# Side-chain swaps in a minibinder against a MarR family regulator

How does a small helical protein grip a surface that is partly greasy and partly polar? The site on this target, a DNA-binding transcriptional regulator of the MarR family from Actinomycetes, mixes exposed hydrophobic side chains with charged groups and the open backbone of a loop. A binder has to cover the former while offering the latter partners as good as the water it displaces.

Target sequence: MRYASGMTTSAHPHDSERLLDALVQTSFEVIGVVSRVAADNELSLTQLRVLAILRDREPTMSELAEHLGVDRSSVSGLVDRATQRGLVSRVRDTVDRRSARVGLTPAGHELARAGAAAIHAGVAPLLGGLGADDGARLTELLEALLGGRR

Starting binder, 91 residues: SKSSHSAYQKAMVEFFKAVYKYVKSKIKELKKKYKGDEKKKKMIKELEKVLEEYKEILEKYEKNPSSIDLEDKLFKILYKMYILIRKIESS

Co-folded model of the target and the binder:
């Protein structure tokens, strides 16, 4: 039996504040890029998030709501608007034929791929000042931060 | 479904509040740096107005954090602030 804090050292308050400030500033820059890509494609940020979720899965409406952190009733409108644009469609559930799932159309897949590529291209300059060793170290730290969130 | 939606909503509220604090601090910095530059002063005044709009929407969002419309509105305003800051700091 073990809890993770057995080796904890107290962080100096100023060190923690500087880290959080840097993280917020970095997040602001990344979200600026993502928002530009969404706007260039006439999408809201939530619509772009829907396409990203659907790249590798075909959730039910309830599962999609959980991924988005919103109420099920709100998801219906999002799906309807994406369907009207030809980006998503309802698909038959191969396990429970009475359930409907949501998936990307071919146009939806292409837009999601192009959007992801544009986001990566727009974010890449933020990393341009890092040497290879620093980039590798940053990757390790970010993966550690994200490791328990899946 | 109770805890995962609520945790996301709380994280987003805290994120949008942190952005407000960051941009407010950025405006102080920009006013000091560009004192006497009339073009930049106009752009900073526009940024202040956009930040006030952001704050108004954020207050509504805090009361209804499951609202997709309010969340998307906050992201659109955040994007406006991002663009203005880049324009002010460029050239």
């Amino acid at each position: 039996m073990r809890y993770a804090s057995g080796m904890t050292t107290s962080a100096h308050p100023h060190d923690s504040e500087r880290l959080l400030d840097a993280l917020v500033q970095t997040s602001f820059e990344v979200i600026g890029v993502v928002s530009r890509v969404a706007a260039d494609n006439e999408l809201s940020l939530t619509q772009l998030r829907v396409l990203a979720i659907l790249r590798d899965r075909e959730p039910t409406m309830s599962e999609l709501a959980e991924h988005l952190g919103v109420d099920r009733s709100s998801v219906s409108g999002l799906v309807d608007r994406a369907t009207q644009r030809g980006l998503v469609s309802r698909v038959r559930d191969t396990v429970d034929r009475r359930s409907a799932r949501v998936g990307l159309t071919p146009a939806g897949h292409e837009l999601a791929r192009a959007g992801a590529a544009a986001i990566h291209a727009g974010v890449a300059p933020l990393l341009g000042g890092l040497g290879a060793d620093d980039g590798a170290r940053l990757t390790e730290l970010l993966e550690a931060l994200l490791g328990g969130r899946r | 479904s109770k805890s995962s939606h609520s945790a996301y909503q709380k994280a987003m509220v805290e994120f949008f509040k942190a952005v407000y604090k960051y941009v407010k601090s950025k405006i102080k910095e920009l006013k000091k740096k560009y004192k006497g530059d009339e073009k930049k002063k106009k752009m900073i005044k526009e940024l202040e107005k956009v930040l006030e709009e952001y704050k108004e929407i954020l207050e509504k969002y805090e009361k209804n954090p499951s609202s997709i419309d309010l969340e998307d509105k906050l992201f659109k305003i955040l994007y406006k602030m991002y663009i203005l800051i880049r324009k002010i700091e460029s050239s």

All structures and outcomes here are computed, and none has been confirmed by experiment.

The binder meets the target with its first and third helices. These surround a hydrophobic patch at the target's V24, F28 and I31, and reach a more polar area around its T46, R49 and G69–D71 loop. Every swap is in the binder, and each variant is compared with the reference, the best design so far, which at first is the starting binder.

## Q9R/I68Q

Is the Q9R/I68Q variant a weaker or stronger partner for the target?

Prediction: Much weaker, it appears. In the reference, Q9 in helix 1 hydrogen-bonds to the backbone of the target's G69, while I68 in helix 3 nestles among the target's T46, V70, S74 and L78. The variant cannot be placed reliably, so its contacts are unknown. A polar amide may suit that partly greasy niche poorly, but either swap could be responsible.

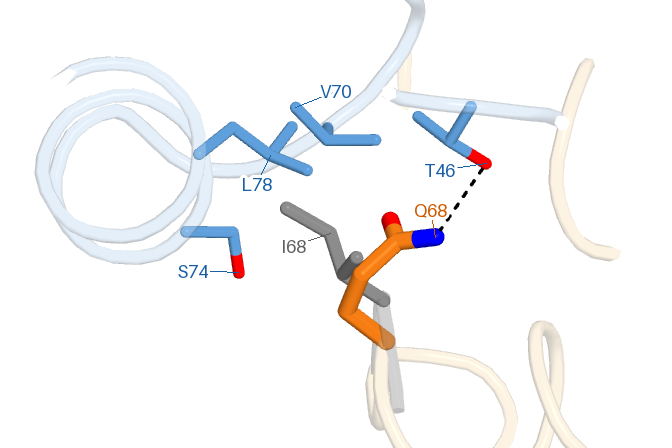
I68Q beside the target's T46, V70, S74 and L78, with the old side chain gray, the new one orange and target residues blue. These views use one predicted model apiece and draw its polar contacts as dashes; the text goes by what most predictions agree on, which may be fewer bonds.

## S66G/E71R

Would ordering S66G/E71R give me a better binder than I have now?

Prediction: Yes, a better binder is expected. In a binder loop, S66 brushes the target's V70, D71 and S74, and glycine still grazes V70 and S74. In helix 3, E71 forms a salt bridge with the target's R49, whereas arginine hydrogen-bonds to the backbone of the target's L68. The binder's Y8 also stops resting against R49.

Glycine may let the loop settle more comfortably, or the new backbone bond may help, but the two swaps cannot be separated. S66G/E71R becomes the reference.

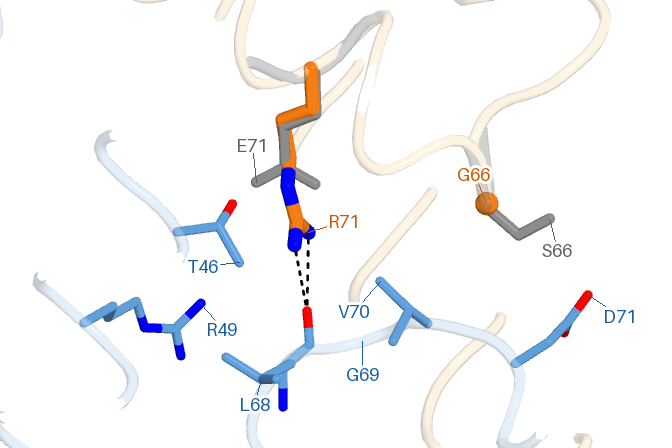
E71R and S66G with the target's T46, R49, L68, G69, V70 and D71.

## Y22V

Would Y22V likely compromise the hold of the binder on the target?

Prediction: Yes, likely compromising it severely. Y22, in helix 1, lies against the target's Q25 and F28. Valine keeps the contact with Q25 but no longer reaches F28, so the loss of ring-against-ring packing may be part of the cost.

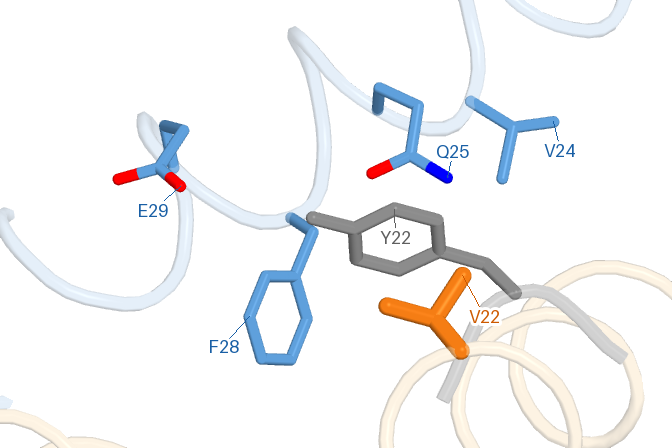
Y22V near the target's V24, Q25, F28 and E29.

## Y22F

After Y22F, how well does this binder bind?

Prediction: Probably far less well than before. Phenylalanine touches the target's Q25 and F28 just as tyrosine does, so the contacts do not explain the drop. The only chemical difference is the hydroxyl, which suggests that it matters, although no hydrogen bond from it to the target is seen.

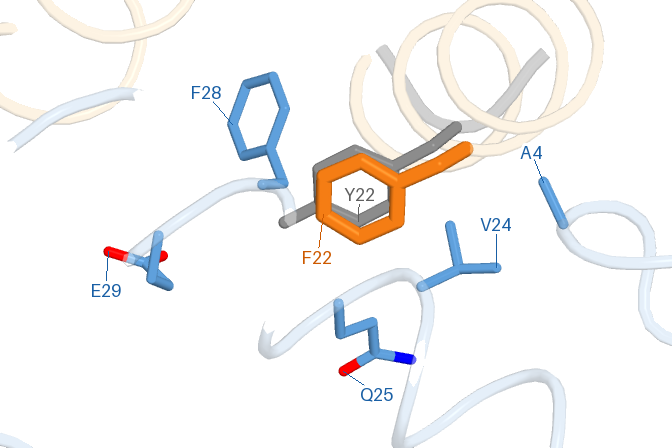
Y22F near the target's V24, Q25, F28 and E29.

## K21M/Y82L

Rate K21M/Y82L: helps, hurts, or neutral?

Prediction: Hurts, and badly. K21 in helix 1 has no lasting contact with the target, while Y82 in helix 3 spreads across the target's F28, E29 and G32. No dependable arrangement emerges for the variant. Leucine may be a poor substitute for a flat ring lying over a glycine, though a contribution from K21M cannot be excluded.

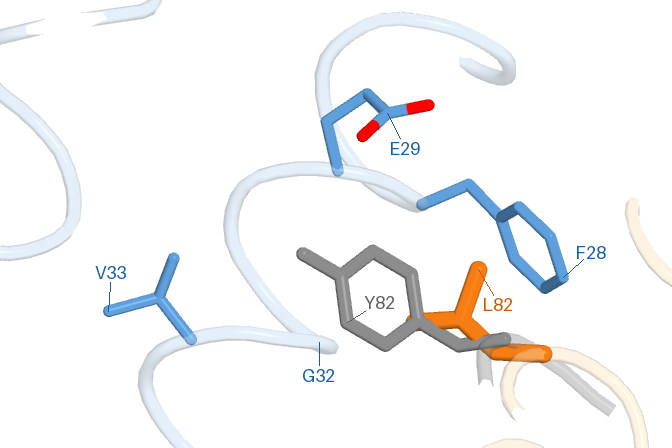
Y82L beside the target's F28, E29, G32 and V33.

## Y8F/I85Y

Rate Y8F/I85Y as a modification to the binder's binding.

Prediction: Very harmful, most likely. Y8 in helix 1 hydrogen-bonds to the target's R49 and leans on its L68 and G69, and I85 in helix 3 touches the target's F28. How the variant sits is uncertain. Phenylalanine lacks the hydroxyl for that bond, and tyrosine may crowd F28, so either change could account for the result.

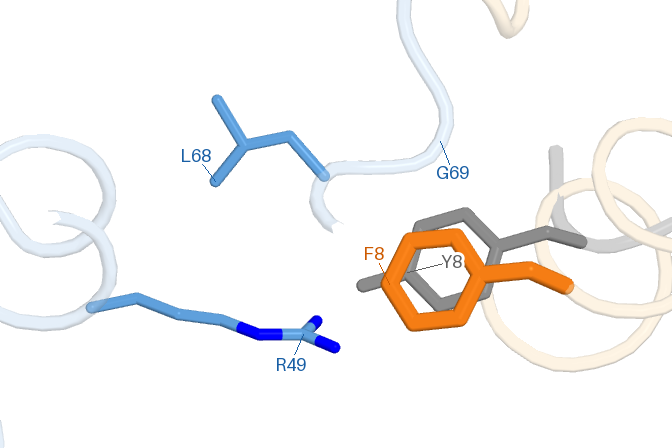
Y8F with the target's R49, L68 and G69.

## Y22W

Is the Y22W variant a weaker or stronger partner for the target?

Prediction: Far weaker, it appears. Tryptophan retains tyrosine's contact with the target's F28 but exchanges Q25 for V24, and the binder's Y8 loses touch with the target's L68. The larger ring may shift how helix 1 sits. As with phenylalanine, an aromatic ring against F28 is apparently not enough.

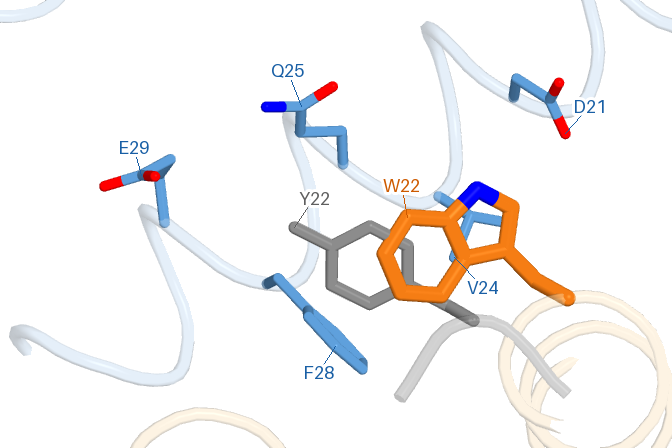
Y22W among the target's D21, V24, Q25, F28 and E29.

## H5T/G66M

Would ordering H5T/G66M give me a better binder than I have now?

Prediction: No, a much worse binder is expected. H5, early in helix 1, rests on the target's G69, and threonine makes no steady contact in its place. In the binder's loop, methionine presses against the target's V70 and D71, where glycine only skims V70 and S74. The lost histidine contact, the added bulk in the loop, or both may be at fault.

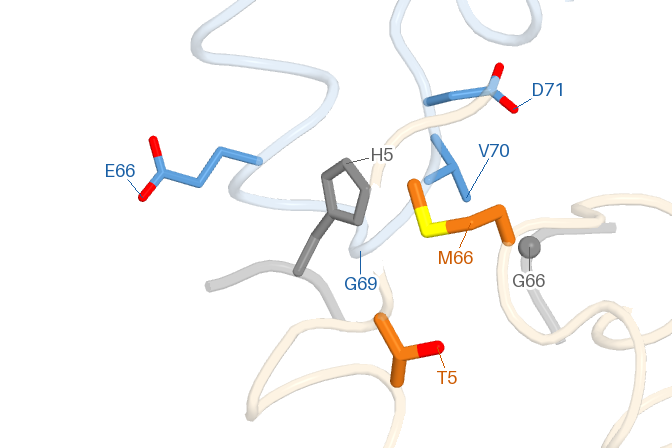
G66M and H5T with the target's E66, G69, V70 and D71.

## I85L

Would I85L likely compromise the hold of the binder on the target?

Prediction: Yes, likely compromising it, though less than the earlier losses. Both isomers touch the target's F28, so the contacts offer no explanation. Isoleucine branches closer to the backbone, and that shape may fit the ring better.

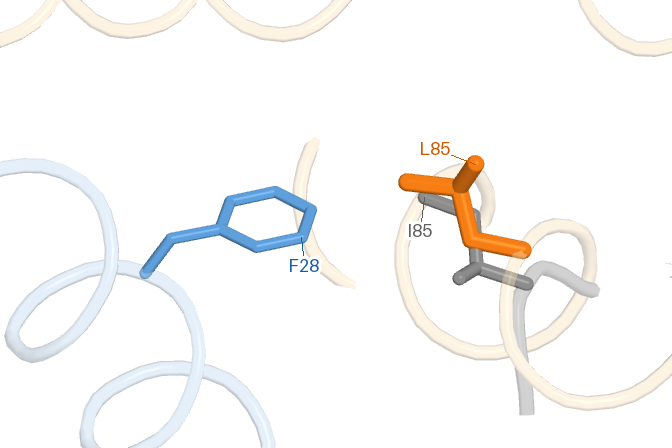
I85L beside the target's F28.

## A18Y

After A18Y, how well does this binder bind?

Prediction: Probably much less well than before. A18 in helix 1 sits against the target's V24. Tyrosine gives up that contact and reaches the target's L20 instead, suggesting that a space suited to a methyl group cannot take a ring.

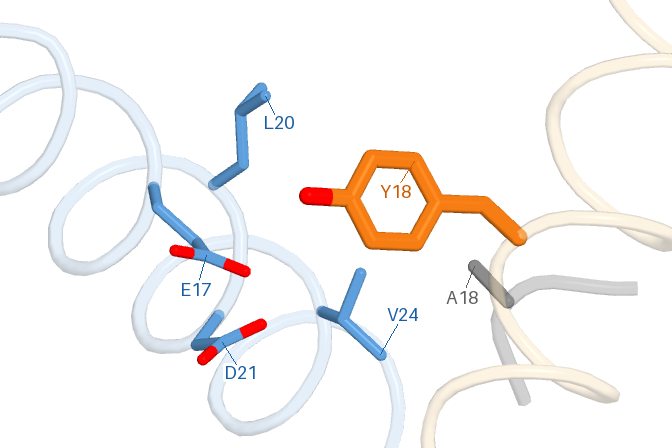
A18Y near the target's E17, L20, D21 and V24.

## Y22T

Rate Y22T: helps, hurts, or neutral?

Prediction: Hurts considerably. The tyrosine that covers the target's Q25 and F28 is gone, and the variant finds no trustworthy position. Threonine has a hydroxyl but little reach. Together with valine, phenylalanine and tryptophan, it suggests that this position needs tyrosine's particular combination of ring and polar tip.

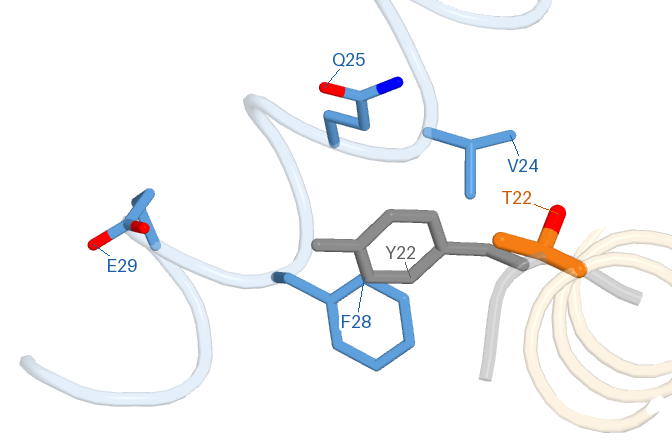
Y22T near the target's V24, Q25, F28 and E29.

## Q9I

Rate Q9I as a modification to the binder's binding.

Prediction: Strongly harmful, most likely. Q9 hydrogen-bonds to the backbone of the target's G69, which an isoleucine side chain cannot do. The variant's placement is too uncertain to read contacts from, but this single swap suggests that the target's loop needs a suitable polar partner here.

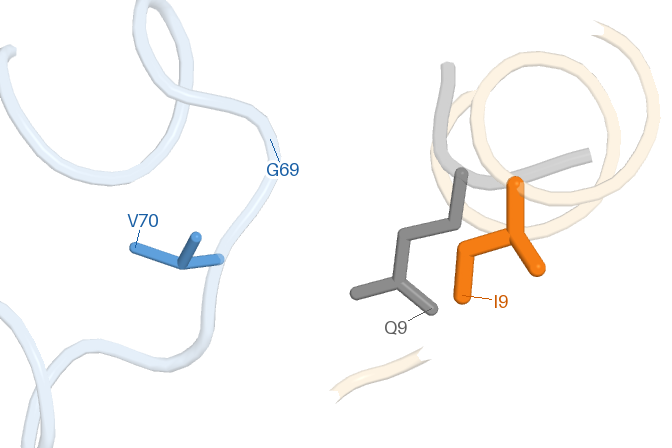
Q9I beside the target's G69 and V70.

## R71Q

Is the R71Q variant a weaker or stronger partner for the target?

Prediction: Stronger, it appears. Glutamine keeps arginine's hydrogen bond to the backbone of the target's L68 and adds one to the target's R49. A neutral amide can both donate and accept, and it avoids placing a positive charge near R49, which plausibly explains the gain.

Nearby contacts rearrange too. The binder's Q9 switches from the target's G69 backbone to its D71, and the backbone of the binder's G66 bonds to the target's S74. The binder's Y8 leaves the target's L68, and the binder's D72 loses its bond to the target's S44. The reference now carries G66 and Q71.

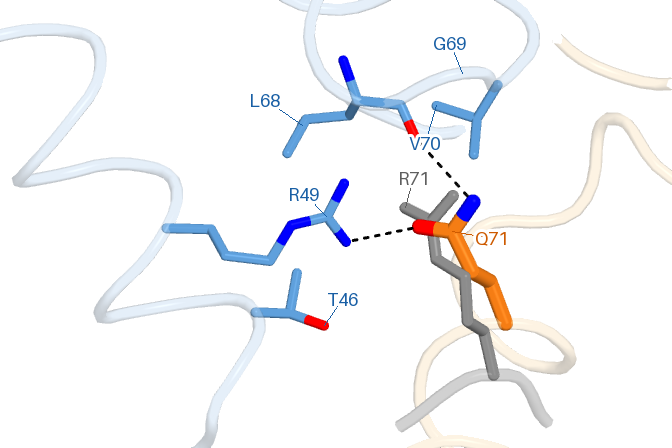
R71Q with the target's T46, R49, L68, G69 and V70.

## Y8D/G66N

Would ordering Y8D/G66N give me a better binder than I have now?

Prediction: No, a far worse binder is expected. Y8 now lies against the target's E66 and G69. Aspartate makes no lasting contact and may be repelled by that glutamate. The binder's G66 uses its backbone to bond with the target's D71 and S74, whereas asparagine touches V70 and bonds to D71, without the link to S74.

The binder's D72 gains bonds to the target's S44 and T46 backbone, but its Q9 loses the target's D71 and its Q71 loses the target's L68 backbone. Neither swap can be blamed alone.

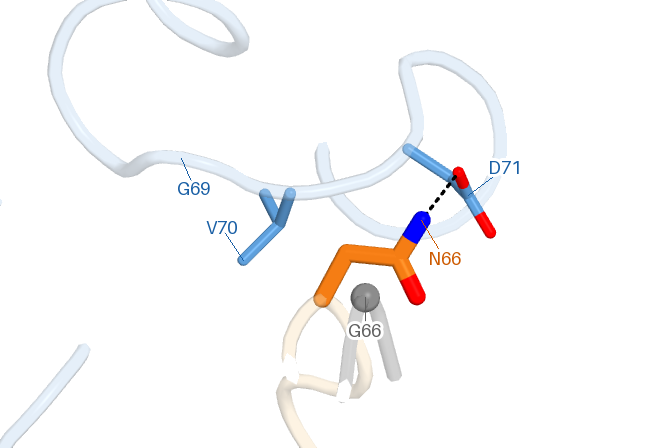
G66N beside the target's G69, V70 and D71.

## M81F

Would M81F likely compromise the hold of the binder on the target?

Prediction: Yes, likely compromising it heavily. M81 in helix 3 only brushes the target's F28. Phenylalanine makes fuller contact, yet the binder's distant Q9 loses its bond to the target's D71. With F28 already surrounded, another rigid ring may nudge the whole binder out of place.

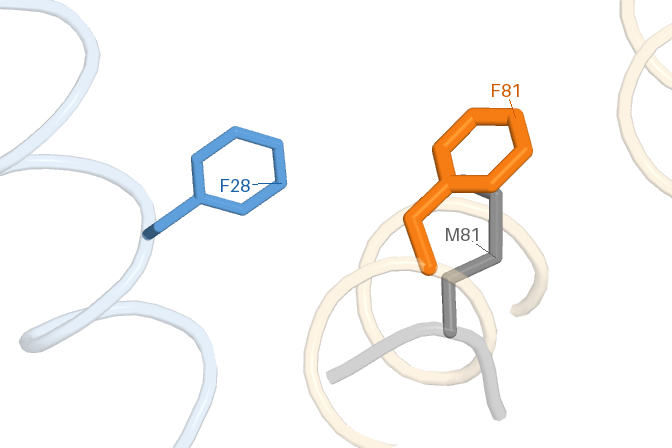
M81F beside the target's F28.

## S4T

After S4T, how well does this binder bind?

Prediction: Probably about as well as before. S4, at the start of helix 1, grazes the target's E66, and threonine has no steady contact. This position seems to contribute little, and the reference stays as it is.

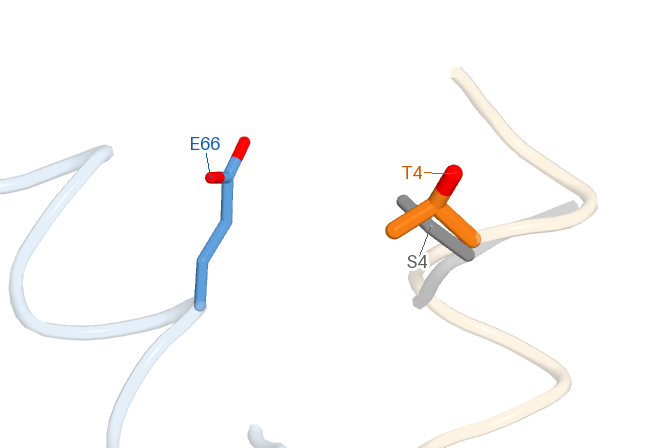
S4T near the target's E66.

## The final design

The best design overall is the starting binder with S66G/E71Q. It is predicted to bind far better than the start, with a confidently modelled interface.

Final sequence: SKSSHSAYQKAMVEFFKAVYKYVKSKIKELKKKYKGDEKKKKMIKELEKVLEEYKEILEKYEKNPGSIDLQDKLFKILYKMYILIRKIESS

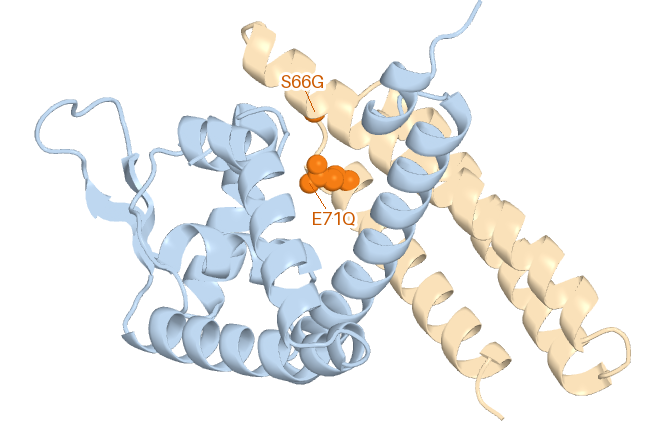
The whole final complex, with the target pale blue, the binder pale orange and the side chains that differ from the start as orange spheres.

## What this target wants

The predictions favor a close-fitting cover for the target's V24, F28 and I31, supplied by the binder's F15, A18, V19, Y22, V23, L78, Y82 and I85. They favor tyrosine specifically at binder position 22, a small side chain at 18 and isoleucine over leucine at 85. The binder's I68, F75 and Y79 extend the packing toward the target's V70, L45 and R36, respectively, though none is tested alone.

In the polar area, the predictions favor glutamine at binder positions 9 and 71, serving the target's D71, R49 and L68 backbone, while the binder's D72 bonds to the target's T46. Binder positions 8 and 66 are best left as tyrosine and glycine, although both are only changed alongside other swaps. The changes to avoid are large rings at binder positions 18 and 81, a greasy side chain at 9 and any substitute that merely resembles tyrosine at 22.